# Minibinder substitutions against a phage ABA sandwich domain-containing protein

The target is a phage ABA sandwich domain-containing protein.

Target sequence: MTQKEQMVKLFKDNGLVKEDVFKHKHYTIITRSGIDKIQANLSIYISYDVIRCEPNYAVVKASANLHEESAIETFGSALKGEGYKDGNTNTWYVIETAEKRAMSRAVLKLAGLYALGVYGEDESESFKR

Starting minibinder: METREFTVRVPRGTPTEEILDRARRAAREHGVELGPNVLDPYASMRIETGPDPRIYHFRVRLP

Predicted complex (target, then binder):
Amino acid sequence: MTQKEQMVKLFKDNGLVKEDVFKHKHYTIITRSGIDKIQANLSIYISYDVIRCEPNYAVVKASANLHEESAIETFGSALKGEGYKDGNTNTWYVIETAEKRAMSRAVLKLAGLYALGVYGEDESESFKR
Amino acid sequence: METREFTVRVPRGTPTEEILDRARRAAREHGVELGPNVLDPYASMRIETGPDPRIYHFRVRLP
Repeated sequence: MTQKEQMVKLFKDNGLVKEDVFKHKHYTIITRSGIDKIQANLSIYISYDVIRCEPNYAVVKASANLHEESAIETFGSALKGEGYKDGNTNTWYVIETAEKRAMSRAVLKLAGLYALGVYGEDESESFKR
Repeated sequence: METREFTVRVPRGTPTEEILDRARRAAREHGVELGPNVLDPYASMRIETGPDPRIYHFRVRLP
């Protein structure tokens, strides 16, 4: 099974539709709603610890489980920039952004999609060009 | 080890600075003072996911 065929199978198995996925340059991106679908389909439980929390900078750790299999930990961060080249977000709710980035990474890793080069929409904000 | 626990409840999209300001006020109501770095070695913060509002749980260990 080719990498593309594996990706399409995983999309179908998790109930993703065309509107849940889009392309940006060479990246395949799953929307926020698509990530929620995968989490629900796989029954992934996630808990969140805040590592850093400042007015313009946050780091969140997601601890995620898939059934009785091994747990994983991922990190999401958000740094509010002052110009178009600063930071990795332009919002003041950096804690929420960091949380969603950590969650997206955890879900995509457990679903086997991250290894296929699939990323979450919340991560794509930092994709320049 | 003695601890103090409290929560901060805010709408989605609340600026993080406002969350921290409310956390400092809530801490004082529970008899503790959070430093400029809210997450110093004696304090931890967790996020409850789910519906609006957002709930942040703080736990502060006392000496």

All structures and binding outcomes here are computed predictions, not laboratory measurements.

## The binder's loops and second strand

The first mutant is Pro15→Leu/Leu39→Thr/Met45→Gln. In the starting binder, Pro15 grazes target Trp92 and Tyr93, Leu39 rests against Val50 and Arg52, and Met45 lies on Val50 and Cys53, with a backbone hydrogen bond to Val50. The mutant ranks far worse and has no reliable docked structure. Polar side chains may suit the hydrophobic Val50–Cys53 patch poorly, though no substitution is tested alone.

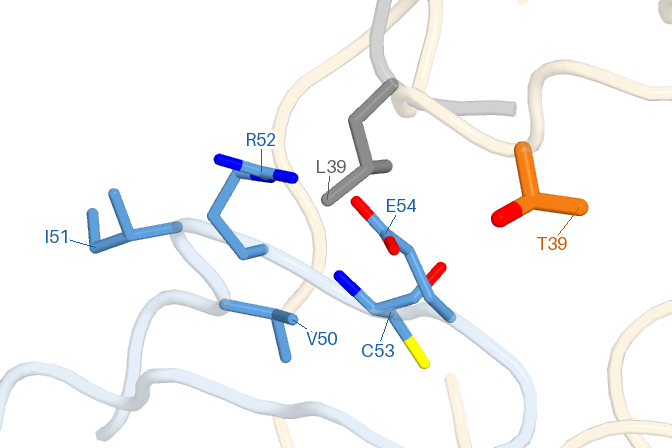
Leu39→Thr overlaid on the parent's pose near target Val50 to Glu54, with the old side chain gray, the new one orange and target residues blue. Each close-up shows one of several predicted models, with close polar atoms joined by dashes; some don't hold up in repeat predictions, and the text doesn't count them.

Tyr42→Gly removes a binder loop side chain that has no stable contact with the target. The ranking is essentially unchanged, and the parent sequence stays. Gly42 also makes no contact. Binder Asn37 and Val38 gain hydrogen bonds to the target's Cys53 backbone while Ile47 loses its bond to Tyr48, changes that may offset each other.

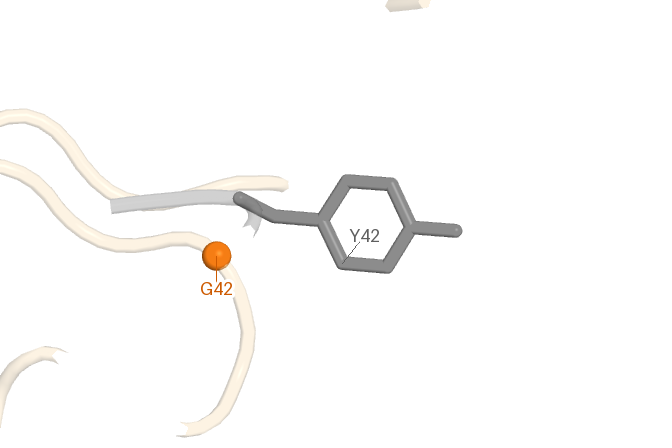
Tyr42→Gly, with no target residue near enough to draw.

Pro15→Trp places a large aromatic ring where the binder only brushes target Trp92 and Tyr93. It is predicted to be harmless but is not kept. The new ring lies against Trp92, a contact that apparently adds little.

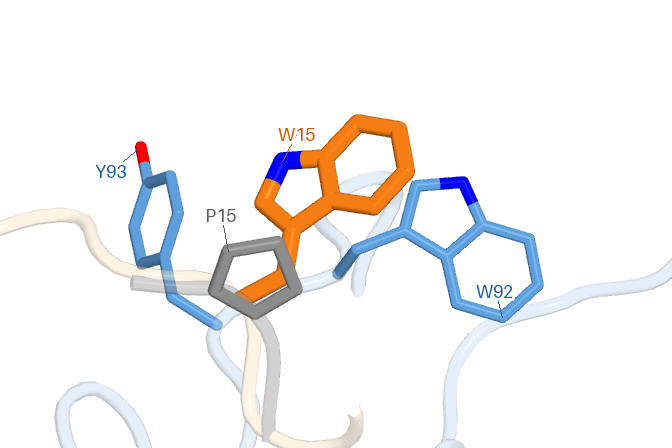
Pro15→Trp beside target Trp92 and Tyr93.

Arg12→Glu reverses the charge of a binder loop residue in marginal contact with target Glu96. The mutant comes out level with the parent sequence and is set aside. Glu12 forms a salt bridge with target Lys100 but sits close to the like-charged Glu96, which now pairs with binder Arg54. Attraction and repulsion may roughly cancel.

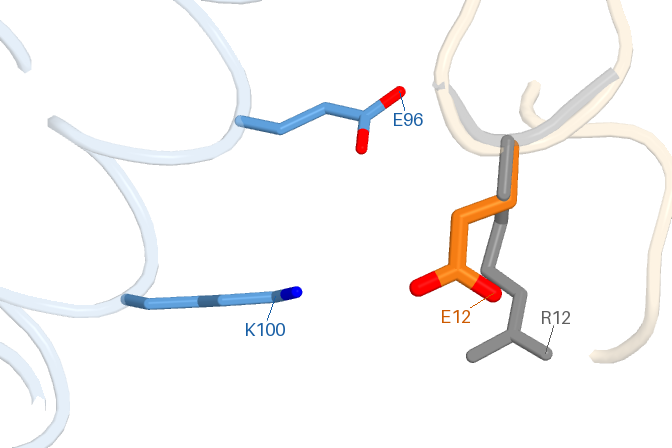
Arg12→Glu with target Glu96 and Lys100.

## The binder's helix and surrounding loops

Leu20→Ile alters a binder helix residue that sits against target Cys53, Glu54 and Pro55. The mutant ranks better and becomes the parent sequence. Ile20 keeps the same partners, while binder Thr16 gains contact with Pro55, Leu39 gains Cys53, and Ile47 loses Ile95. The branch nearer the backbone may let the helix settle more closely while preserving its hydrophobic character.

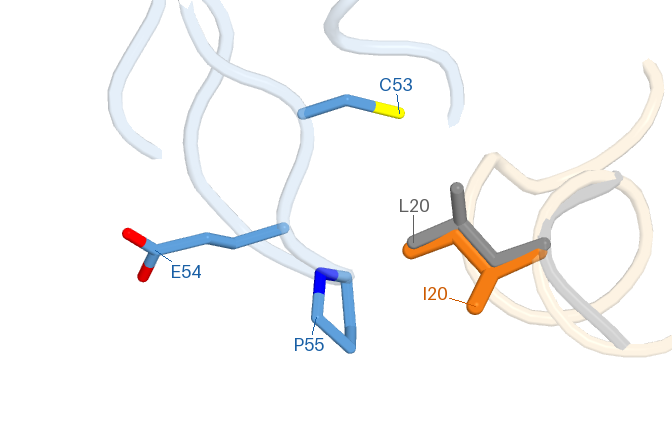
Leu20→Ile against target Cys53, Glu54 and Pro55.

In Thr16→Val/Leu39→Phe/Arg46→Tyr, all the replaced residues touch the target. Binder Thr16 contacts Pro55, Val94 and Ile95 and hydrogen-bonds to the backbone of Trp92, Val94 and Ile95. Leu39 covers Val50 through Cys53, and Arg46 forms a salt bridge with Asp49. The result is a large predicted loss, with no dependable binding arrangement. Valine lacks threonine's hydroxyl, phenylalanine may crowd the surface, and tyrosine cannot form the salt bridge, so any of them could contribute.

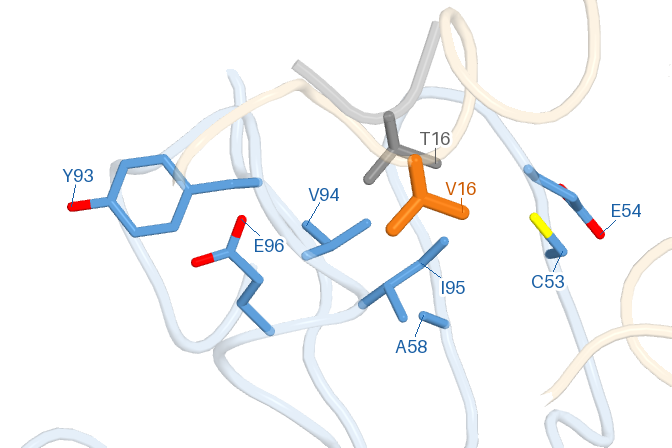
Thr16→Val overlaid on the parent's pose among target Cys53, Glu54, Ala58 and Tyr93 to Glu96.

Val32→Ala shortens a binder loop residue with no lasting target contact. The prediction hardly moves, and the parent sequence is retained. Ala32 likewise stays clear of the target, which probably explains the tolerance.

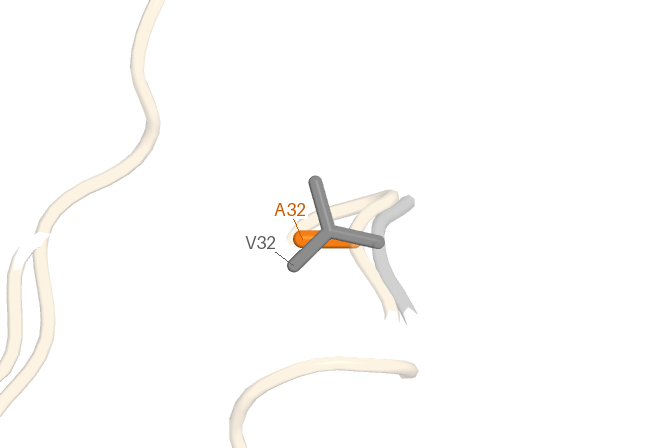
Val32→Ala, with no target residue within drawing range.

The next mutant is Gly13→Asp/Pro15→Gln/Met45→Leu. Binder Gly13 hydrogen-bonds through its backbone to target Glu96, Pro15 skims Trp92 and Tyr93, and Met45 pairs with the Val50 backbone while covering Val50 and Cys53. This mutant comes out far behind in the prediction and cannot be placed with confidence. Aspartate could repel Glu96 or strain a loop suited to glycine, and leucine may fit less well than flexible methionine. Their effects cannot be separated from that of Gln15.

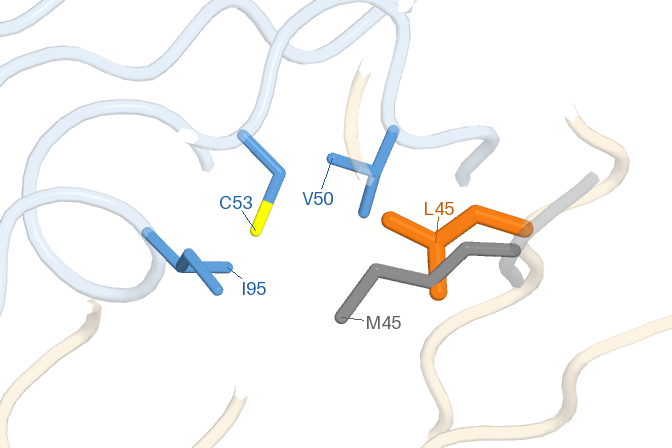
Met45→Leu overlaid on the parent's pose near target Val50, Cys53 and Ile95.

Tyr42→Gly returns, now alongside Ile20, in a parent sequence where the tyrosine still has no steady target partner. The substitution is again neutral in the prediction and is not adopted. Gly42 makes no contact, and the earlier shifts in hydrogen bonding do not recur.

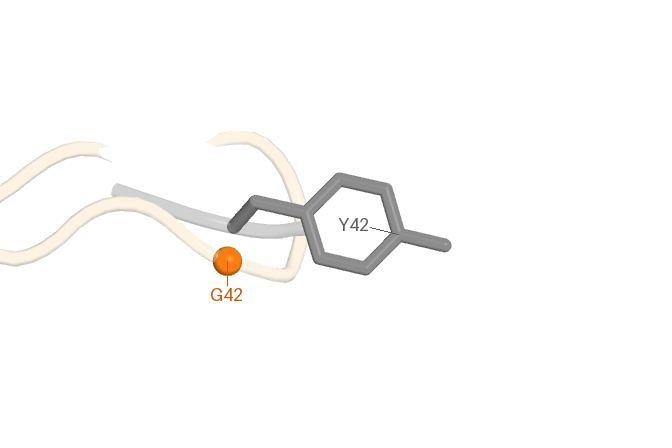
Tyr42→Gly in the Ile20 background, with no target residue close enough to show.

## The strand pairing and neighboring positions

Pro15→Phe/Ile20→Tyr/Ile47→Trp introduces aromatic rings at each site. Binder Pro15 lightly touches target Trp92 and Tyr93, and Ile20 rests on Cys53 through Pro55. Ile47, in the second strand, pairs its backbone with Tyr48 and nestles against Tyr48, Val50, Val60 and Glu99. The mutant ranks much worse, and its placement is uncertain. Because position 15 accepts tryptophan, crowding at position 20 or 47 is the likelier cause.

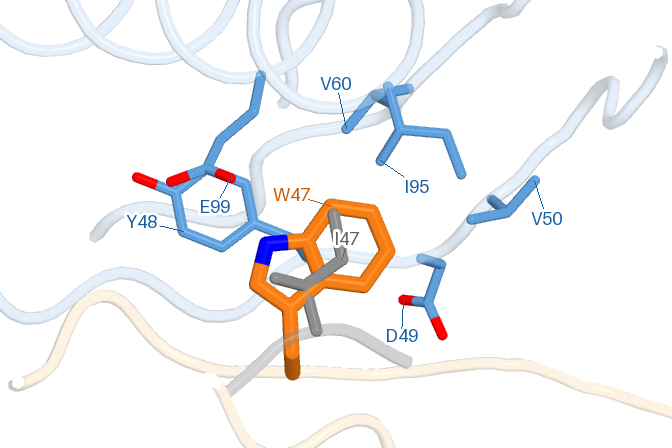
Ile47→Trp among target Tyr48, Asp49, Val50, Val60, Ile95 and Glu99.

Ile47→Ala trims the same binder side chain, which contacts target Tyr48, Val50, Val60 and Glu99, to a methyl group. This is predicted to be very harmful, and no credible complex emerges. Alanine offers little hydrophobic surface and favors strands less than isoleucine does, so both the packing and the backbone pairing with Tyr48 may suffer.

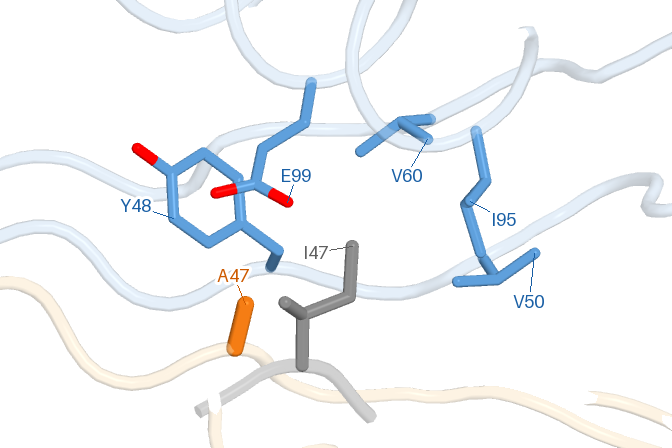
Ile47→Ala near target Tyr48, Val50, Val60, Ile95 and Glu99.

Arg25→Ala/Tyr42→Gly/Ala43→Val changes residues in the binder's helix, a loop and the second strand, none in steady contact with the target. The mutant comes out ahead in the prediction and becomes the parent sequence. The new residues make no stable contacts either, although binder Asn37 now lies against target Glu54. Contacts do little to explain the gain. Alanine suits helices and valine suits strands, so the binder's own fold may benefit. Gly42 alone is neutral, which points to the other substitutions or the combination.

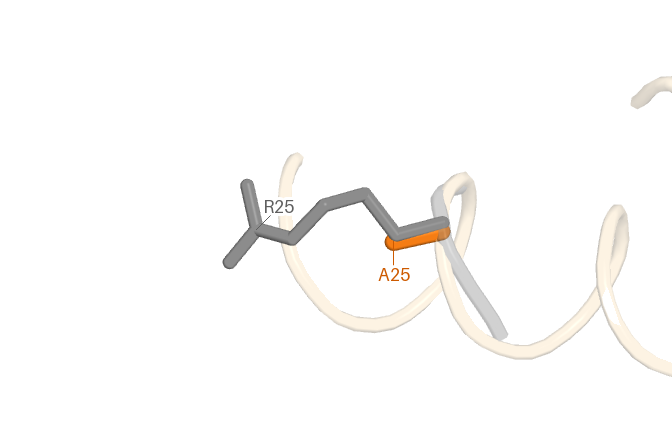
Arg25→Ala, with no target residue near enough to appear.

In Arg12→Ser/Asn37→Arg/Ile47→Val, the replaced binder residues are Arg12, which grazes target Glu96, Asn37, which touches Glu54, and Ile47, which contacts Tyr48, Val50, Val60 and Glu99. There is no clear predicted gain or loss, so the parent sequence stands. Ser12 still grazes Glu96, Arg37 approaches the like-charged target Arg52, and binder Val38 loses contact with Cys53. Val47 retains only its packing and backbone bond with Tyr48. Its tolerance here, unlike that of alanine, suggests that a branched, strand-favoring side chain matters more than reaching Val50 and Val60.

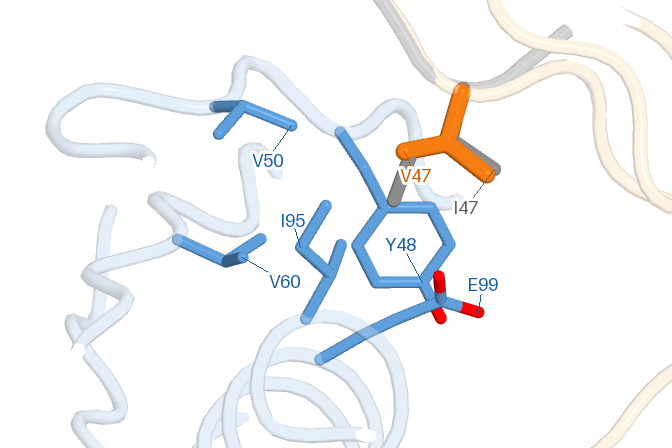
Ile47→Val with target Tyr48, Val50, Val60, Ile95 and Glu99.

## Loops, third strand and helix face

Pro36→Ala relaxes a binder loop at a residue with no consistent target contact. The mutant ranks about the same and is not carried forward. Ala36 does not engage the target either, and the loop seems not to need proline's rigidity.

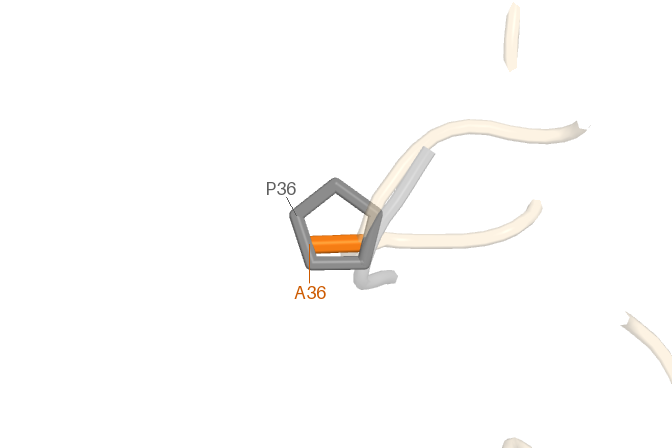
Pro36→Ala, with no target residue in drawing range.

Gly50→His/Pro53→Tyr/Arg54→Val combines changes at binder loop sites lacking stable contacts with replacement of Arg54, a third-strand residue that lies against target Glu96 and forms a salt bridge with Glu99. The set is predicted to be harmless, and the parent sequence is unchanged. His50 and Tyr53 find no steady partners, and Val54 only brushes Glu96. Binder Arg12 now forms a salt bridge with Glu96, perhaps compensating for the lost charge pair.

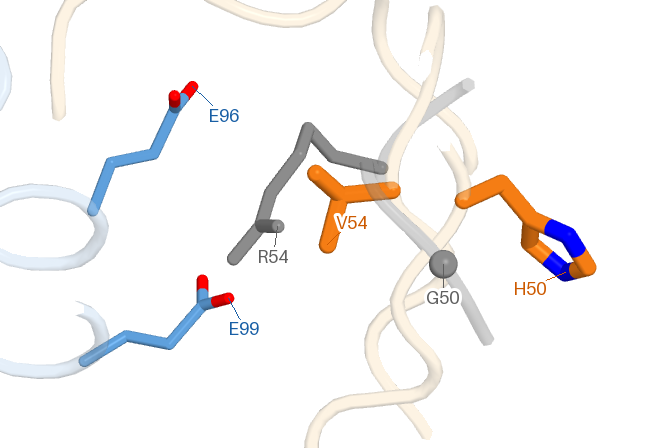
Arg54→Val and Gly50→His, shown with target Glu96 and Glu99.

Ile20→Asp puts a carboxylate on the binder's helix where isoleucine meets target Cys53, Glu54 and Pro55. A large predicted loss follows, leaving no trustworthy docked model. The likely cost is burying a charge against Cys53 and Pro55, next to the negative Glu54.

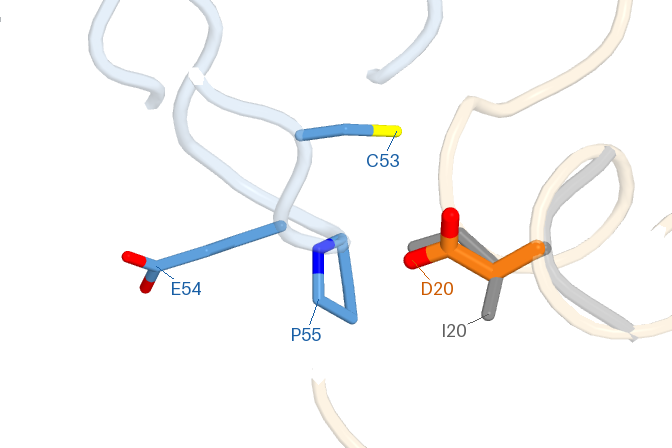
Ile20→Asp overlaid on the parent's pose beside target Cys53, Glu54 and Pro55.

## What the predictions favor at this target

The best design carries Leu20→Ile/Arg25→Ala/Tyr42→Gly/Ala43→Val. It ranks far better than the starting binder, and its interface is predicted with confidence.

Final sequence: METREFTVRVPRGTPTEEIIDRARAAAREHGVELGPNVLDPGVSMRIETGPDPRIYHFRVRLP

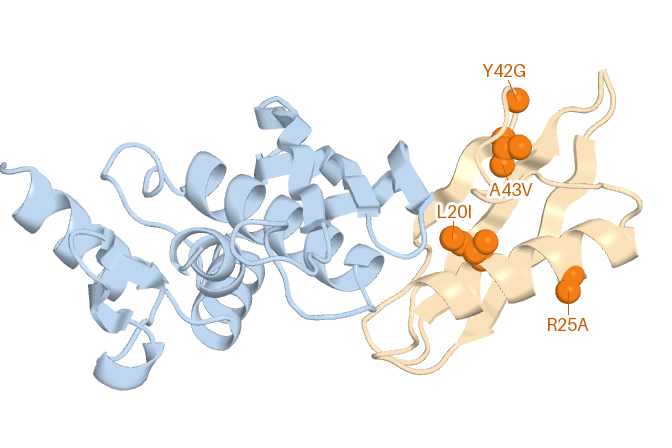
The final complex, with the target pale blue, the binder pale orange and side chains that differ from the start as orange spheres.

The predictions favor a binder that pairs its strand with target Tyr48 and Val50 and covers the adjacent surface with medium-sized hydrophobic side chains. Binder positions 20 and 47 give the clearest evidence. Position 20, against target Cys53 to Pro55, favors isoleucine over leucine. Position 47 favors a branched residue, either isoleucine or, in the combination tested, valine.

Binder Leu39 and Met45 cover the target's Val50–Cys53 patch, Thr16 hydrogen-bonds to the backbone around Trp92 to Ile95, Gly13 bonds to Glu96, and Arg46 pairs with Asp49. These appear worth preserving, although they are changed only in combinations. Binder Ile19 and Tyr56, both untested, cover target Ile95. The salt bridge from binder Arg54 to Glu99 seems replaceable, at least when Arg12 pairs with Glu96. Positions 12, 15, 32, 36 and 42 tolerate change, and substitutions away from the target can be helpful together.

The clearest things to avoid are a negative charge at position 20 and a side chain as small as alanine at position 47. With less certainty, the predictions also disfavor bulky aromatics at those sites and polar residues at positions 39 and 45.